Biochemist: The target is peptidyl-prolyl cis-trans isomerase: MRRLLCTSLLALTAATAAAQNDAAAAAKEPGAVVTPSGLVYRALKEGVGASPGATDRVRVHYRGTFLDGREFDSSYARKQPAEFALNRVIKCWTEGVQLMKVGGKARLTCPPAIAYGERGAGGVIPPNATLQFEIELLAINGK

The starting minibinder is: MSEKEYFKKDLEEFKEIAKNEDLSEEDKKNFEKIKEKPEEYIVKLLKKPNLSKEFKQGLFILLMQYAAVVEAEKNQ

This is the structural model for those sequences.
């Protein structure tokens, strides 16, 4: 009995500390939700349509930044949004875009464990990088 | 279908979208090498200062799709 209670308390405190350390400023923004994965999700504009499932293809506009605000990627200067299967991207997007509705816009703050991890990606994404994305969900499966 | 086969399809989709990008001969060579060493050559191209934002955006999506392959292979 005592060991189970201690394990539960320890797991709760560790998860809470890790989430705040990785994305504390984002988690304090109005309307922000911190999920168990450490994702910080904040709706910027509520959609009114459907939400995608994990195996759906989605069409989005997005802007990706490091925590210091430096942009590393964006789709907003083009007529051709990004399209992809939602289960074939980083975990942060797989989880976070499922929380959106078509027509909505959200900010995702992605700790490294649900992004590019300790490895990063060839110096383009540094090791242990927390990334932020503003994502606008335009369509699910072409609709 | 394996994760690597899905990645090859993702790469072919990107090649069709990107076929009008005005690439130097060096950049064309690096682009063709993505299928053999995806992360190395995607990153090499992302570091080029003169590629269009549209092409670089496609490269970032492809890099994200490759990261998903790497993560899936860790669980095998």
């Amino acid at each position: 009995m005592r060991r189970l209670l201690c394990t539960s308390l320890l797991a709760l405190t560790a998860a809470t500390a890790a989430a705040q350390n990785d994305a504390a400023a984002a988690a304090k923004e109005p309307g922000a939700v911190v999920t168990p994965s450490g994702l910080v999700y904040r709706a910027l504009k509520e959609g009114v349509g459907a939400s995608p499932g994990a195996t759906d293809r989605v069409r989005v506009h997005y802007r990706g930044t490091f925590l210091d605000g430096r942009e590393f990627d964006s789709s907003y200067a083009r007529k051709q949004p990004a399209e992809f299967a939602l289960n074939r991207v980083i975990k942060c997007w797989t989880e976070g875009v499922q929380l959106m509705k078509v027509g909505g816009k959200a900010r995702l703050t992605c700790p490294p464990a649900i992004a590019y991890g300790e490895r990063g990606a060839g110096g383009v994404i540094p090791p242990n990088a927390t990334l932020q994305f503003e994502i606008e969900l335009l369509a699910i499966n072409g609709k | 279908m394996s994760e690597k086969e899905y990645f090859k399809k993702d790469l072919e989709e990107f090649k069709e979208i990107a076929k009008n990008e005005d690439l130097s001969e060096e950049d064309k060579k690096n682009f063709e090498k993505i299928k053999e060493k995806p992360e190395e050559y995607i990153v090499k191209l992302l570091k080029k200062p003169n590629l269009s934002k549209e092409f670089k955006q496609g490269l970032f999506i492809l890099l994200m799709q490759y990261a998903a392959v790497v993560e899936a292979e860790k669980n095998q």

Structural biologist: Every structure and binding effect we discuss is a computed prediction, not a measurement.

Biochemist: What happens with Glu71Gln, in the binder's fourth helix?

Structural biologist: It is predicted to be tolerated, with no real change. Glu71 rests against the target's Lys91 and forms a salt bridge with it. Neutral glutamine keeps the contact without the bridge, so the charge seems dispensable. The starting design remains the parent, the best so far, on which the next step builds.

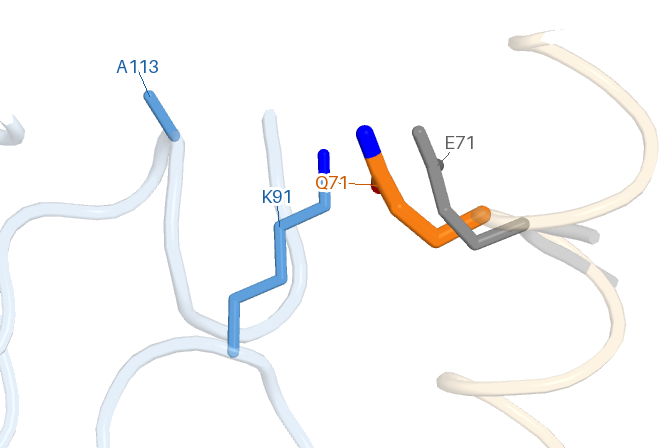
Glu71Gln is shown with the old side chain in gray, the new in orange, and target residues Lys91 and Ala113 in blue. Throughout, dashed lines are the polar contacts of just the one model drawn; the text follows the consensus of the predictions, so the two can differ.

Biochemist: And Gln57His, in the same helix?

Structural biologist: That is a large predicted gain, and it becomes the parent. Like glutamine, histidine lies against the target's Tyr62 and Ser75, but it adds a hydrogen bond to the target's Asp73. Its rigid ring may hold a donor where the carboxylate can use it. Nearby, binder Ile61 trades the target's Tyr62 and Ala82 for Phe84.

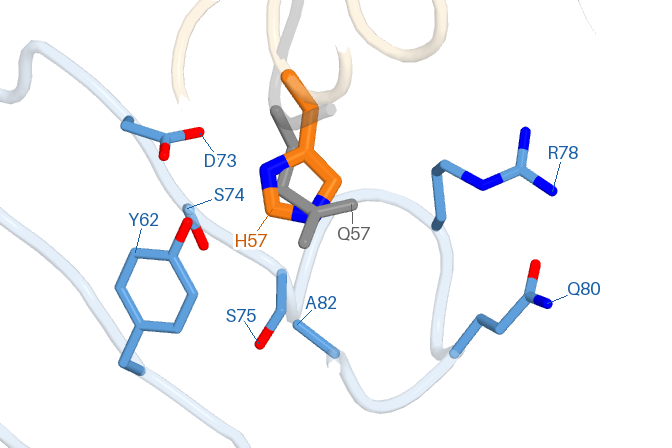
Gln57His is shown with target residues including Tyr62, Asp73 and Ser75.

Biochemist: What about Ile61Tyr, a turn further along?

Structural biologist: It ranks far lower, so isoleucine stays. Tyrosine keeps the contact with target Phe84 and also reaches Arg78, Ala82 and the Glu83 backbone. But the binder moves, and its Asp10 loses a salt bridge to target Arg88. The ring is probably too bulky for the original fit.

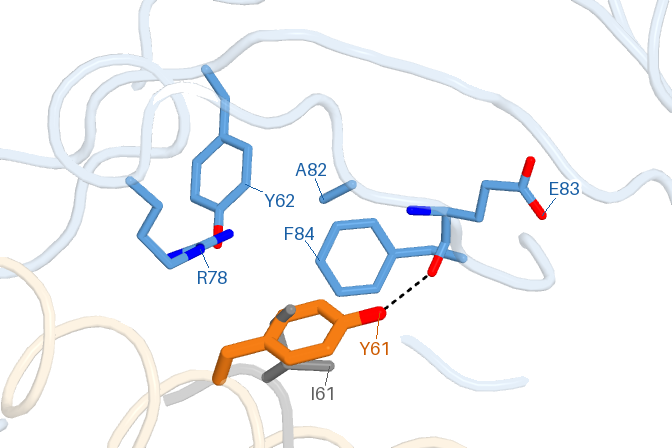
Ile61Tyr is shown with target residues including Arg78, Ala82, Glu83 and Phe84.

Biochemist: How does Glu3Asn, in the first helix, fare?

Structural biologist: It is predicted to be advantageous and is carried forward. Both side chains only graze the target's Arg88, so the contacts don't explain the gain.

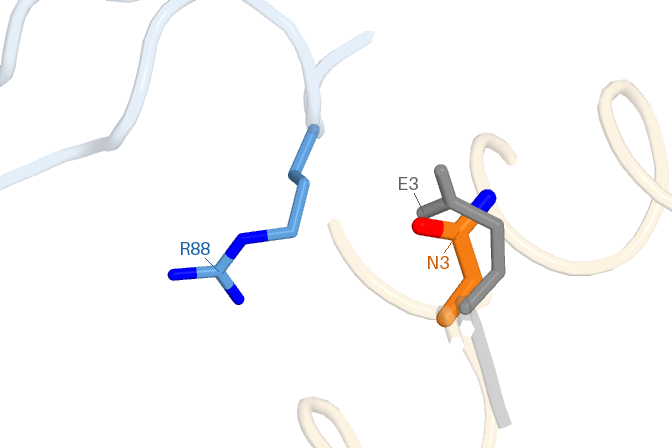
Glu3Asn is shown with target Arg88.

Biochemist: Suppose Val43Lys in the third helix comes with Phe60Leu in the fourth?

Structural biologist: That design is expected to be a much weaker binder, and the parent stands. Lysine keeps valine's contact with target Gly122 but loses Val124. Leucine keeps phenylalanine's contact with target Val124 but loses Phe72 and Asp73, and the binder settles differently. Poorer hydrophobic packing is a plausible cause, though neither mutation can be blamed alone.

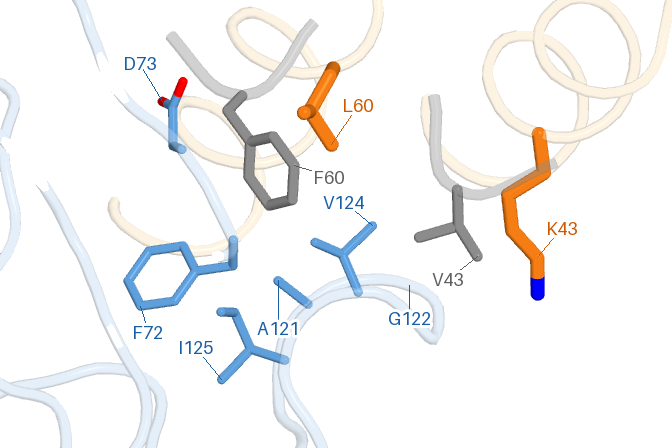
Val43Lys and Phe60Leu are shown with target residues including Phe72, Asp73, Gly122 and Val124.

Biochemist: What does Lys8Glu do in the first helix?

Structural biologist: It ranks about level and is not kept. Neither residue makes a lasting contact with the target. The binder's N-terminal residues gain hydrogen bonds to target Arg88 while its Asp10 loses the salt bridge there, changes that may offset each other.

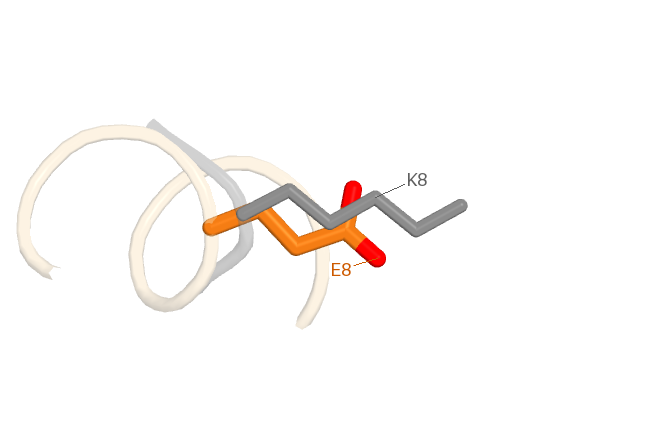
Lys8Glu is shown with no target residue near enough to draw.

Biochemist: And Lys47Asn, in the third helix?

Structural biologist: By the model, it is less likely to bind, so lysine stays. Lys47 lies along the target's Val124 and hydrogen-bonds to the Gly122 backbone. Asparagine loses that bond and only brushes Val124, presumably because it is too short.

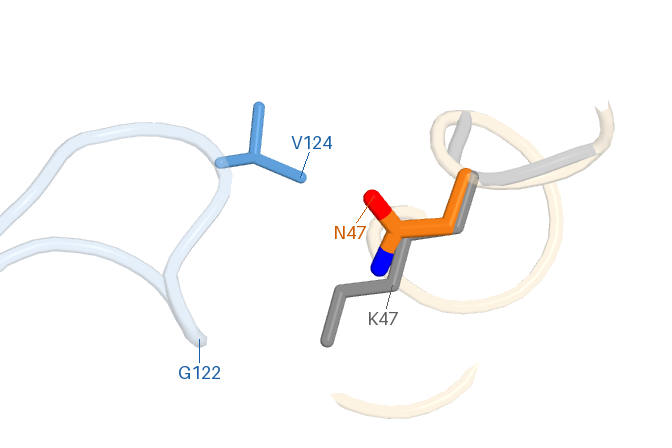
Lys47Asn is shown with target Gly122 and Val124.

Biochemist: What about Tyr41Gly, also in that helix?

Structural biologist: It is predicted to be tolerated, without a gain, and the parent is unchanged. Neither residue engages the target consistently, which may be why removing a whole ring matters so little.

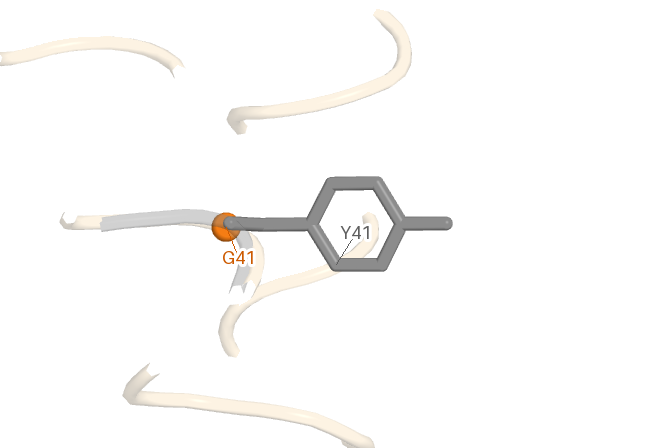
Tyr41Gly is shown with no target residue close enough to include.

Biochemist: Back in the first helix, how does Ile17Gln do?

Structural biologist: The ranking hardly moves, and isoleucine stays. It only skims the target's Arg78, and glutamine has no regular partner on the target, so there seems little to lose.

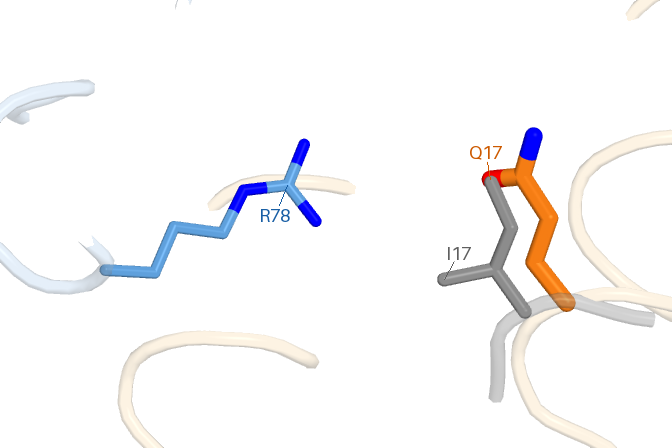
Ile17Gln is shown with target Arg78.

Biochemist: The next step is Gln65Ile, in the fourth helix. What follows?

Structural biologist: A large predicted loss, so it is dropped. Both residues make only glancing contact with target Arg88, which doesn't explain the result. The binder does reposition, however: its Leu46 leaves target Val124, and its Lys47 loses the bond to target Gly122. The damage may therefore be indirect.

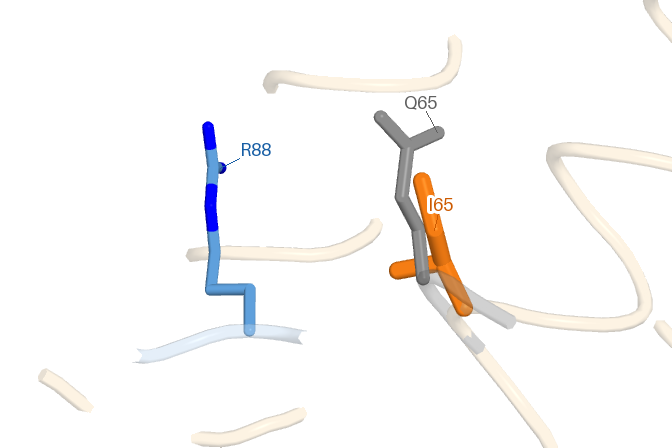
Gln65Ile is shown with target Arg88.

Biochemist: And next door, Met64Phe?

Structural biologist: It is predicted to be very damaging, and methionine stays. Met64 nestles among the target's Phe84, Val89, Ile90, Trp93 and Phe133. Phenylalanine keeps all but Phe133, and binder His57 loses its hold on target Ser74. This hydrophobic pocket seems to suit a slender, flexible chain better than a rigid ring.

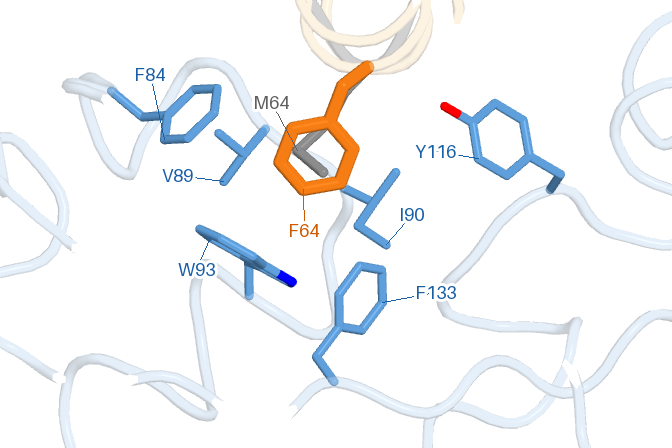
Met64Phe is shown with target residues including Phe84, Val89, Ile90, Trp93 and Phe133.

Biochemist: What comes of pairing Leu46Thr, in the third helix, with His57Tyr?

Structural biologist: The pair is far less likely to bind, by the model, and is discarded. In the parent, Leu46 touches target Val124, while His57 hydrogen-bonds to target Asp73 and the Ser74 backbone. The variant cannot be placed reliably on the target, so its contacts are unknown, as is each mutation's share of the loss.

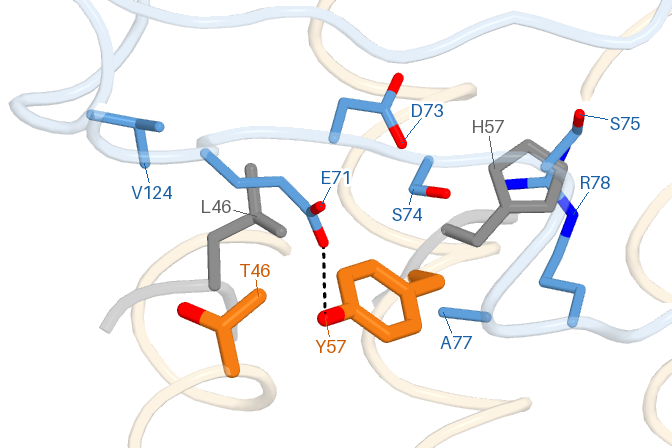
Leu46Thr and His57Tyr are shown with target residues including Asp73, Ser74 and Val124.

Biochemist: How about Leu63Phe, in the fourth helix?

Structural biologist: It ranks far below the parent, which stays. Leucine sits against the target's Ala121, whereas the variant has no trustworthy placement. There may be no room for a ring there, but that is conjecture.

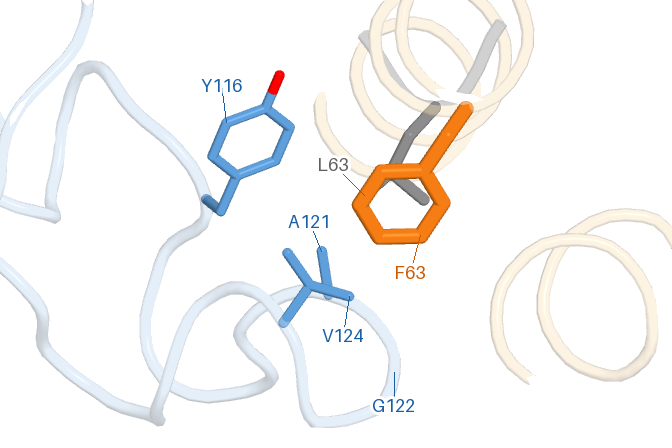
Leu63Phe is shown with target Tyr116, Ala121, Gly122 and Val124.

Biochemist: And Asp10Gln, in the first helix, together with Phe60Tyr?

Structural biologist: This is expected to be a stronger binder and becomes the parent. Gln10 gives up the salt bridge to target Arg88, which instead hydrogen-bonds to the binder's Asn3 and Met1 backbone. Tyr60 keeps the target's Phe72 and Asp73 but loses Val124. A ring with a polar tip may suit those aromatic and acidic neighbours, though neither mutation can be credited separately.

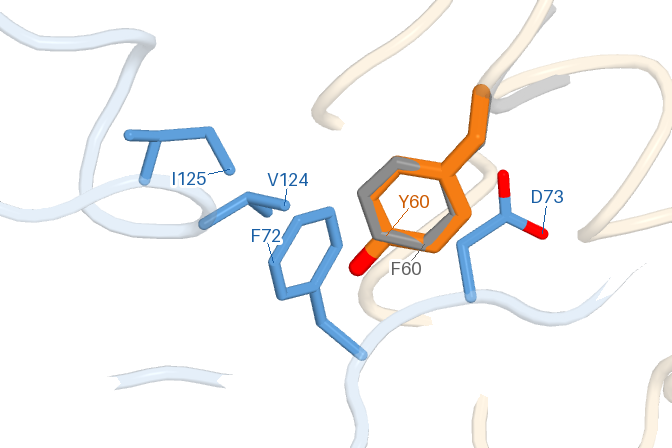
Phe60Tyr is shown with target Phe72, Asp73, Val124 and Ile125.

Biochemist: What does Met64Leu do?

Structural biologist: It brings a predicted loss, so methionine is retained. Leucine still touches the target's Ile90 and Trp93, and its backbone still bonds to target Tyr116, but it misses Val89 and Phe133. Phenylalanine also misses Phe133, which suggests that methionine's long, unbranched shape matters.

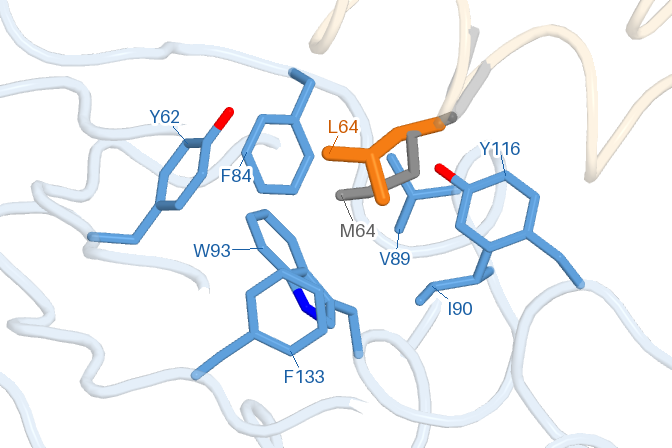
Met64Leu is shown with target residues including Val89, Ile90, Trp93, Tyr116 and Phe133.

Biochemist: And Ile61Ala?

Structural biologist: It ranks about the same and is not adopted. Alanine still meets target Phe84, which binder Gln65 now touches too. Given the tyrosine result, this position seems to accept shrinking more readily than growing.

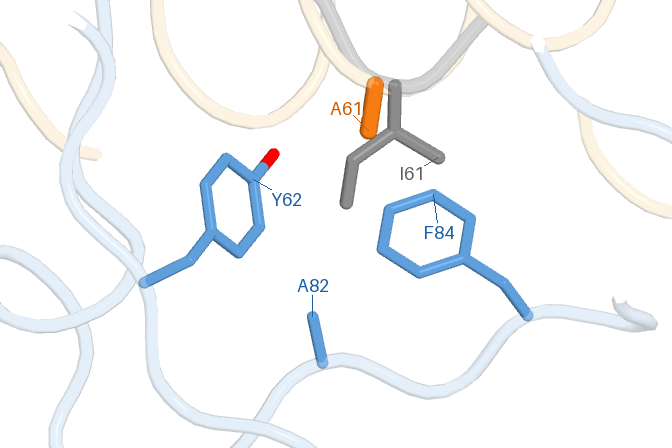
Ile61Ala is shown with target Tyr62, Ala82 and Phe84.

Biochemist: Which design is best overall?

Structural biologist: The one carrying Glu3Asn, Asp10Gln, Gln57His and Phe60Tyr. It ranks far higher than the start, and its interface is predicted with confidence. Its sequence is: MSNKEYFKKQLEEFKEIAKNEDLSEEDKKNFEKIKEKPEEYIVKLLKKPNLSKEFKHGLYILLMQYAAVVEAEKNQ

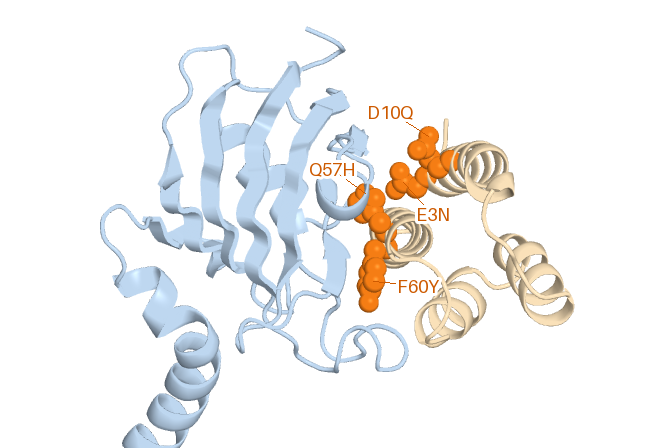
The final complex is shown with the target in pale blue, the binder in pale orange, and side chains that differ from the start as orange spheres.

Biochemist: So what does this target want from a binder?

Structural biologist: The predictions favor an interface carried by the binder's fourth helix. They prefer histidine at 57 to hydrogen-bond with target Asp73, and methionine at 64 to reach into the hydrophobic pocket around target Trp93 and Phe133. An aromatic ring at 60 beside target Phe72 also looks useful, though that evidence comes from paired mutations. In the third helix, they favor a long lysine at 47 reaching the target's Gly122 backbone, and possibly hydrophobic residues at 43 and 46 against its Val124. Near target Arg88, asparagine is preferred to glutamate at binder position 3.

They disfavor aromatic bulk at binder positions 61, 63 and 64, leucine at 64, and isoleucine in place of Gln65. The mutations tried at 8, 17, 41 and 71 make little predicted difference.